# Mutating a minibinder against a ribosomal-protein-alanine N-acetyltransferase

The target was a ribosomal-protein-alanine N-acetyltransferase from the TACK group of archaea. Its binding site combined charged and hydrophobic strand residues with a tyrosine-bearing loop, and the binder was a helical protein of 93 residues. Nothing was tested at the bench: all structures and effects on binding were computed.

Target sequence: MNFRRARLEDLDEIMRIEELCFKPSERFSRETYESLLSRKGVAFIVAEIDGRIVGFVAAEARGLKGYVYTINVHPEYQGKGIGKALMKEMETRMRDVGVRIMELEVRVDNKKAVKMYESLGYSTVFFLPSYYGPGKNGYLMRKRISEG

Starting binder: HLSPAEEAEAFQKLVLLINEFLKTESRSVREAIIETAKLLPNEEVAEAAAIFVRKFGKQYPDALTKIVNAFYENGFITEAERNDLLEMIAEKQ

Predicted starting complex, target first:
């Protein structure tokens, strides 16, 4: 498994994974992913197996804080630790550019993702009622990633 | 002086009110936002603003600009925090 910076030519594979993982109403647009690919301060990393993209993460550094926009793993490759490995790679790159605190939002009912973030050292800081729509609650989760 | 449970309740109310303000831009909802924010540490008010700007800055730039400026005008966030949040809103355009 290889990690590298995402490129514009990866968008078709990225959008395919997005479509497999999310309902149409929950997907980031192609335009949003294009913006993330070109934006300074964004770590947009893909995981490859045998030349195929199997997952990706995008996060943005703003001073001492980093924010995770999205993390996805192709359904056929889930449950193999790829998401955890992507997060670790992203955190290394964030730390290298001076980020000391990582934050993300996650749906409360996404128990698999919450459990993965907890295993990486994230803790829930705030409950976010109806953040994803009526009755669709979120957590804000946070991790200190500096030496520490 | 709020207990940790009372602070959590006030923060949750602030989140709901901001979400409502994005949809309605209601003056009375904005006033409720400010009154609720007074109950919270400034760090939590700043965090609530950052959460919404990060997720909704593209969709609701004008409403979020109003909230950010109101928080600054009421002393909940610093000038540096205000400028950073407004820059985030502008970058999403």
């Amino acid at each position: 498994m290889n990690f590298r910076r995402a490129r514009l030519e990866d968008l078709d594979e990225i959008m395919r994974i997005e479509e497999l993982c999310f309902k149409p109403s929950e997907r980031f647009s192609r335009e949003t992913y294009e913006s993330l690919l070109s934006r300074k301060g964004v770590a947009f990393i893909v995981a490859e197996i045998d030349g195929r993209i199997v997952g990706f993460v995008a996060a943005e550094a703003r001073g001492l804080k980093g924010y995770v926009y999205t993390i996805n793993v192709h359904p056929e490759y889930q449950g193999k630790g790829i998401g955890k490995a992507l997060m670790k790679e992203m955190e290394t790159r964030m730390r290298d550019v001076g980020v000391r605190i990582m934050e993300l939002e996650v749906r409360v009912d996404n128990k698999k993702a919450v459990k993965m973030y907890e295993s990486l050292g994230y803790s829930t800081v705030f409950f976010l009622p109806s953040y994803y729509g009526p009755g669709k609650n979120g957590y804000l989760m946070r991790k200190r990633i500096s030496e520490g | 002086h709020l207990s940790p449970a009372e602070e959590a309740e006030a923060f949750q109310k602030l989140v709901l009110l901001i979400n409502e303000f994005l949809k309605t831009e209601s003056r009375s909802v904005r006033e409720a936002i400010i009154e609720t924010a007074k109950l919270l540490p400034n760090e939590e008010v700043a965090e609530a603003a950052a959460i919404f700007v990060r997720k909704f800055g593209k969709q609701y730039p004008d409403a979020l600009t109003k909230i950010v400026n109101a928080f600054y005008e009421n002393g909940f966030i610093t000038e540096a925090e205000r400028n950073d949040l407004l820059e985030m809103i502008a970058e999403k355009q």

Binder helices 1 and 3 met the target's stretch from Phe126 to Tyr132, while helix 5 lay against its Arg62. Each design added one mutation to the reference, meaning the best design so far.

## F52M

The F52M variant was predicted to bind far less avidly than the reference. Phe52, in binder helix 3, had rested against the target's Tyr131, and with methionine no reliable complex emerged. A flexible chain probably could not replace the flat, rigid ring.

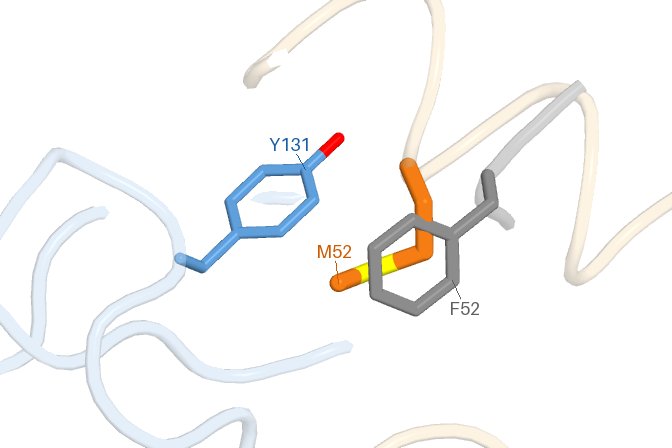
F52M beside the target's Tyr131, with the old side chain gray, the new one orange and target residues blue. Throughout, dashed lines are the polar contacts of just the one model drawn; the description keeps to bonds found in a majority of the models.

## M88Q

For M88Q, the computed outcome was tighter binding, and it became the reference. Like methionine, glutamine at this helix 5 position lay against the target's Arg62, although binder Glu87 lost its salt bridge to that arginine. A polar amide may suit these charged surroundings better, but the contacts alone did not explain the gain.

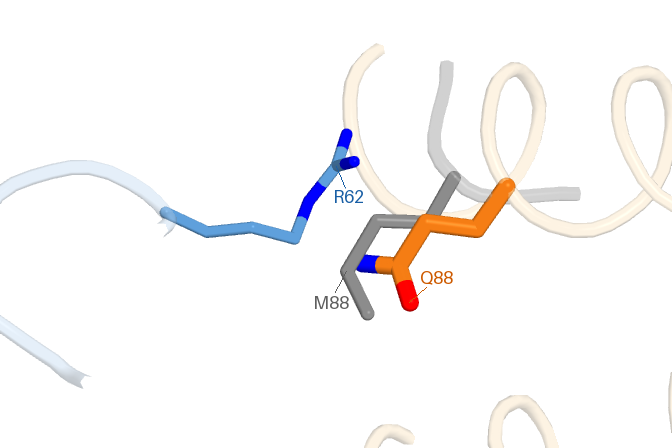
M88Q with the target's Arg62.

## A50E

Introduced into this binder, A50E was predicted to be neutral and was not kept. Ala50, in helix 3, had no lasting target contact, whereas glutamate formed a salt bridge with the target's Lys65. The cost of taking charges out of water may have offset their attraction.

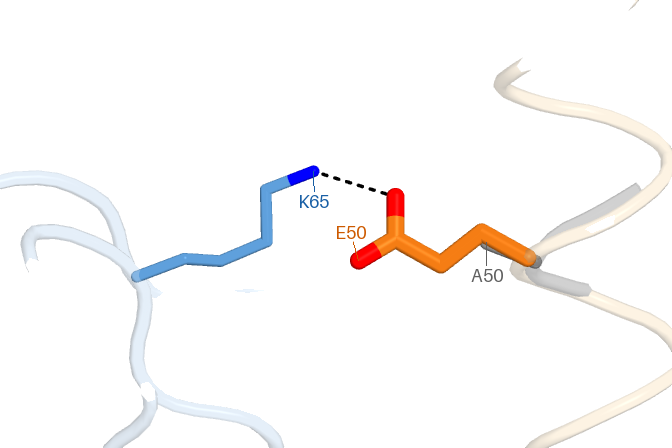
A50E with the target's Lys65.

## N19L

Variant N19L was modelled as affinity-enhancing and was carried forward. Asn19, in binder helix 1, had hydrogen-bonded to the backbone of the target's Ser130; leucine packed against that residue instead. Binder Asp or Glu pairings were not gained, and binder Glu47 lost touch with the target's Leu140. Nonpolar packing at Ser130 apparently outweighed the hydrogen bond.

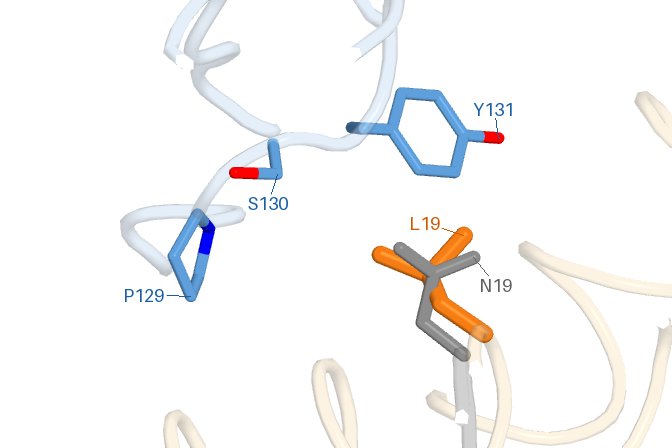
N19L with the target's Pro129, Ser130 and Tyr131.

## E47D

The E47D variant was expected to bind more avidly and took over as the reference. Aspartate at this helix 3 position preserved glutamate's salt bridges to the target's Lys65 and Arg142, its contact with Phe126 and its proximity to the like-charged Glu103. Meanwhile, binder Arg54 gained a salt bridge to Glu103. The shorter acid may have let this charge network settle more favorably.

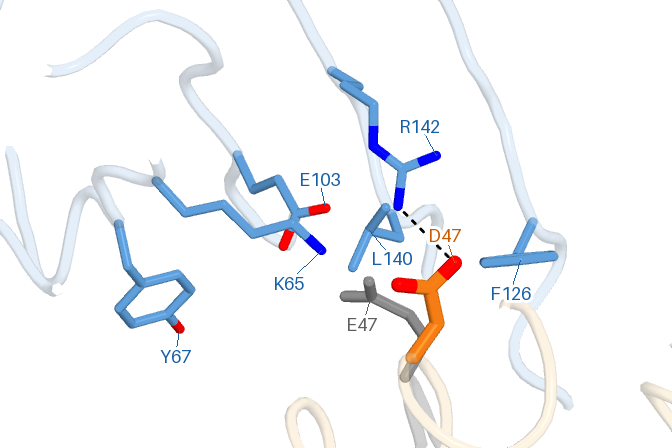
E47D among the target's Lys65, Tyr67, Glu103, Phe126, Leu140 and Arg142.

## A50E alongside Asp47

On this background, A50E was computed to be on par with the reference, so alanine stayed. Glutamate again reached the target's Lys65, which alanine did not, but now also sat near the target's Glu103. Attraction and repulsion may have roughly cancelled.

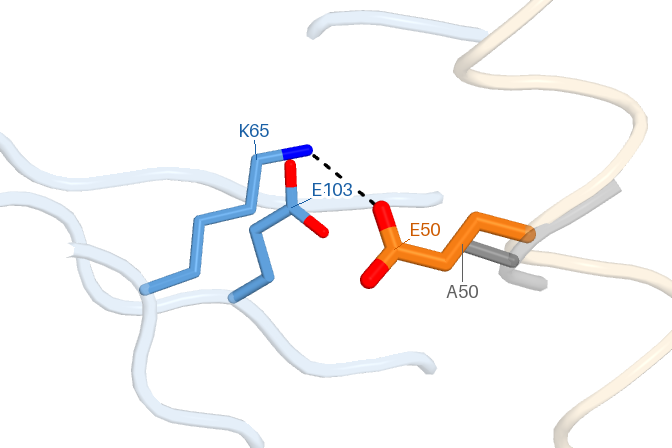
A50E with the target's Lys65 and Glu103.

## E43K

E43K was a large predicted setback for binding. Neither residue at this helix 3 position touched the target steadily, yet the binder shifted and its Arg54 lost the bridge to the target's Glu103. Reversing the charge may have disturbed the helix or the wider electrostatic balance.

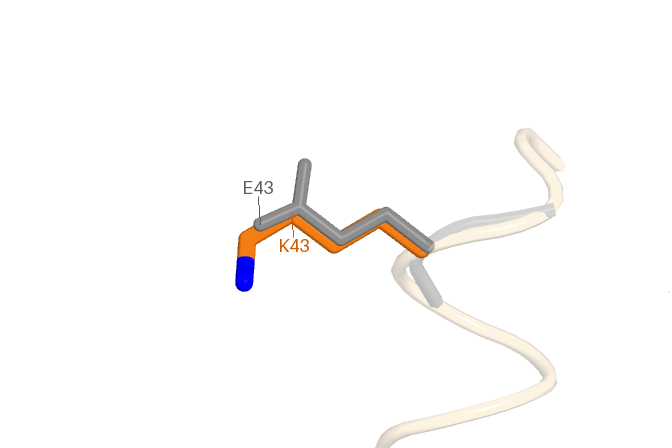
E43K, with the old binder laid onto the new pose and no target residue near enough to draw.

## E44L

Variant E44L was modelled as affinity-lowering and was dropped. Both side chains packed against the target's Phe126 from helix 3, and binder Ile51 now touched that ring too. These contacts did not account for the decline, but greater hydrophobicity beside an aromatic ring evidently guaranteed nothing.

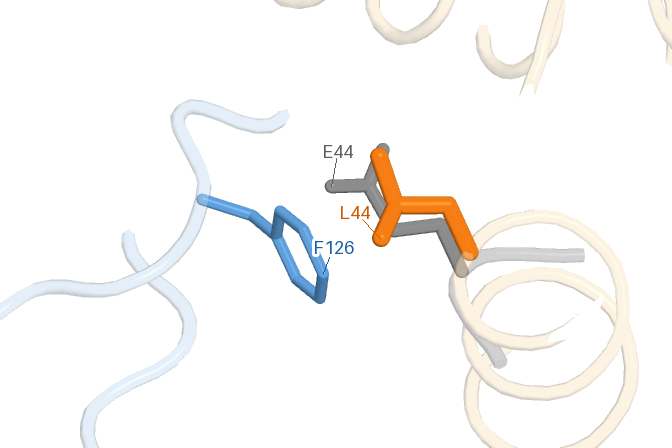
E44L with the target's Phe126.

## I67L

The I67L variant was predicted to bind about as well as the reference and was not adopted. Neither isomer at this helix 4 position engaged the target, consistent with a conservative swap away from the interface.

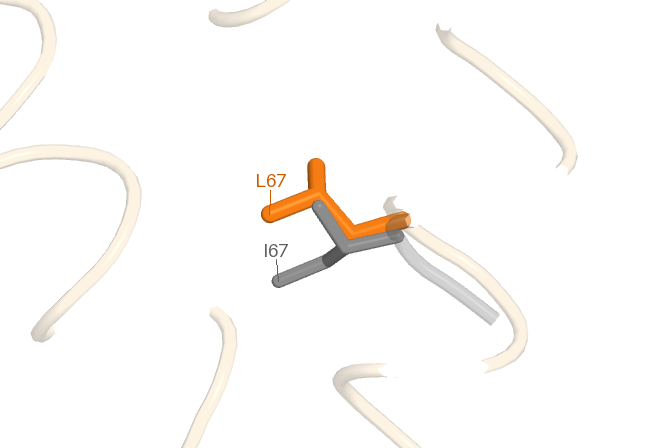
I67L, with no target residue near enough to draw.

## F11L

For F11L, the computed outcome was far looser binding. Phe11, in binder helix 1, had packed against the target's Phe126, and the leucine variant could not be placed with confidence. Leucine is hydrophobic too, so ring size and shape probably mattered.

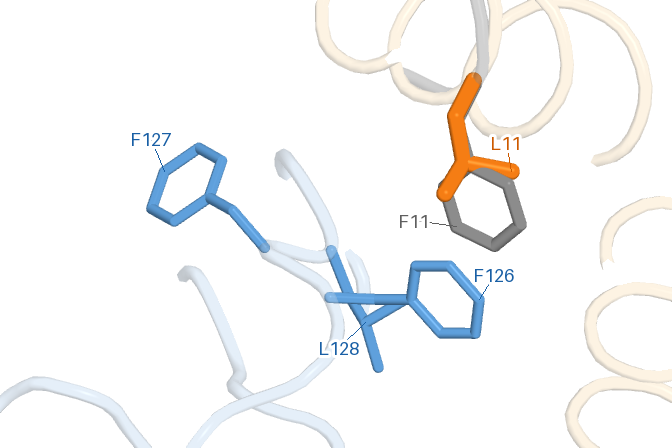
F11L, laid onto the earlier design's pose, with the target's Phe126, Phe127 and Leu128.

## K55R

K55R was a neutral change in the prediction, and lysine remained. From helix 3, arginine lay along the target's Tyr131 and Tyr132 just as lysine had. Both offer a long chain with a positive tip, a common partner for aromatic rings.

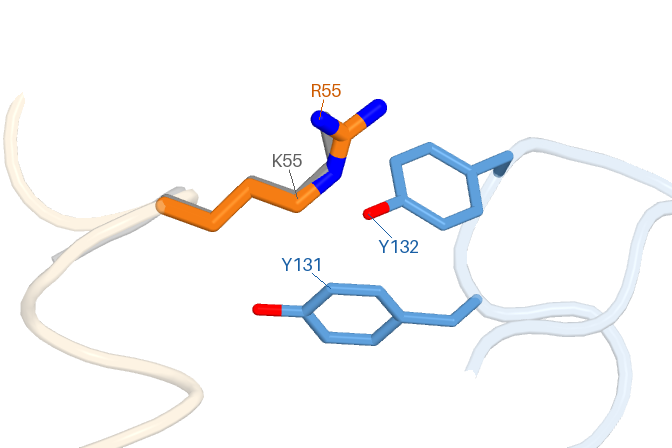
K55R with the target's Tyr131 and Tyr132.

## K55M

Variant K55M was modelled as strongly affinity-lowering. Where lysine had contacted the target's Tyr131 and Tyr132, methionine yielded no dependable binding arrangement. Since arginine was tolerated and methionine is also long, the positive charge was probably the missing feature.

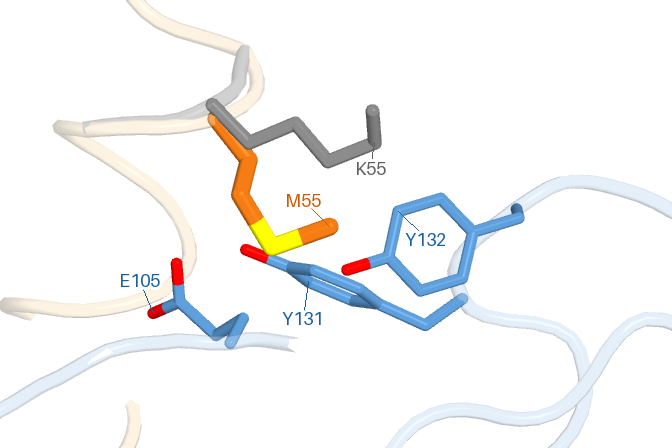
K55M, laid onto the earlier design's pose, with the target's Glu105, Tyr131 and Tyr132.

## L19D

The L19D variant was expected to bind far less avidly. Leucine's packing against the target's Ser130 gave way to an uncertain complex. Unlike leucine or the original asparagine, aspartate is charged, and it may have been costly to strip of water against this loop.

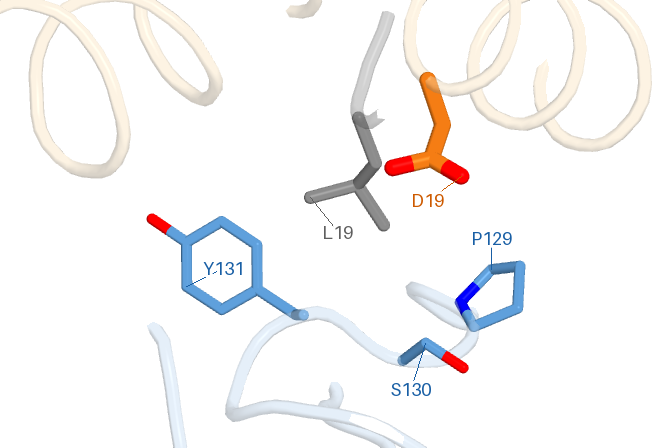
L19D with the target's Pro129, Ser130 and Tyr131.

## S28E

For S28E, the prediction was tighter binding, making it the new reference. Neither serine nor glutamate at this helix 2 position made a steady target contact, so the interface offered no explanation. An indirect effect on helix stability or overall charge was possible.

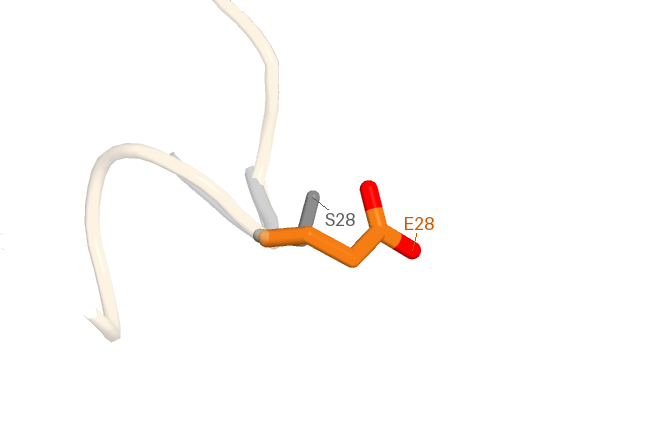
S28E, with no target residue near enough to draw.

## L19F

Introduced into this binder, L19F was a large computed setback. Phenylalanine kept leucine's contact with the target's Ser130 and added Tyr131, but binder Val15 lost its packing on the target's Leu128. The bulky ring may have pried helix 1 away. Together, the variants suggested that position 19 suited an uncharged side chain of moderate size.

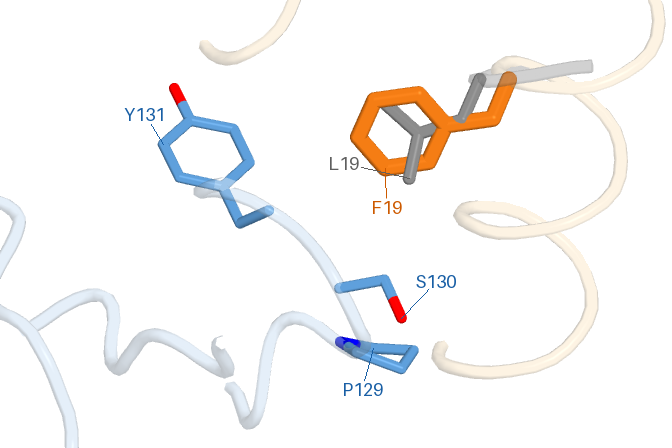
L19F with the target's Pro129, Ser130 and Tyr131.

## E87F

Variant E87F was modelled as affinity-preserving and was not retained. Glu87, in binder helix 5, had regained its salt bridge to the target's Arg62 in the reference, while phenylalanine made no lasting contact. The bridge was perhaps dispensable because binder Asp84 and Glu91 also paired with Arg62.

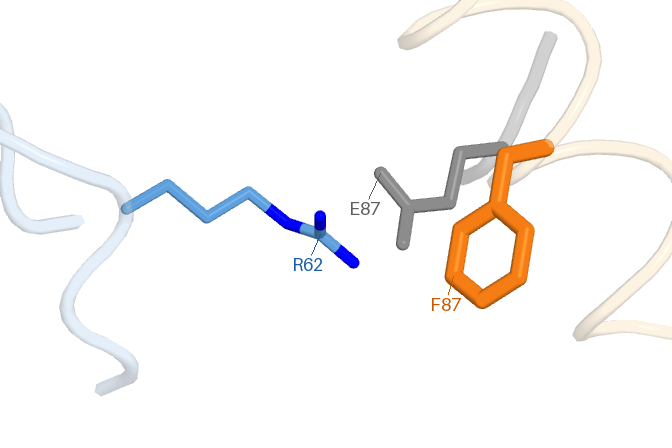
E87F with the target's Arg62.

## The resulting binder

The best design carried N19L, S28E, E47D and M88Q. It was predicted to bind far better than the start, with a confidently modelled interface.

Final binder: HLSPAEEAEAFQKLVLLILEFLKTESREVREAIIETAKLLPNEEVADAAAIFVRKFGKQYPDALTKIVNAFYENGFITEAERNDLLEQIAEKQ

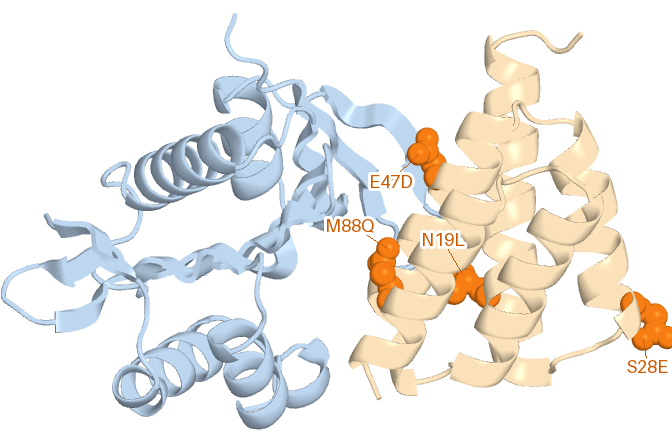
The final complex, with the target pale blue, the binder pale orange and side chains that differ from the start as orange spheres.

## What this target wants

The predictions favored aromatic rings at binder positions 11 and 52, against the target's Phe126 and Tyr131, and lysine or arginine at 55, along Tyr131 and Tyr132. Leucine was preferred at 19, beside the target's Ser130. Binder Gln12, Val15, Leu16, Ile51 and Phe56 completed the packing in this region but were never varied.

On the charged strands, the predictions favored aspartate at binder position 47, facing the target's Lys65 and Arg142, with binder Arg54 bridging to Glu103 and Glu105. Glutamine was preferred at 88, against the target's Arg62. Glutamate was the better option tried at binder positions 28, 43 and 44, for reasons the contacts left unclear.

The changes to avoid, by these predictions, were removing the ring at 11 or 52, neutralizing 55, placing an acid or a bulky ring at 19, reversing the charge at 43 and putting leucine at 44. Adding a salt bridge at 50 or removing one at 87 made little computed difference.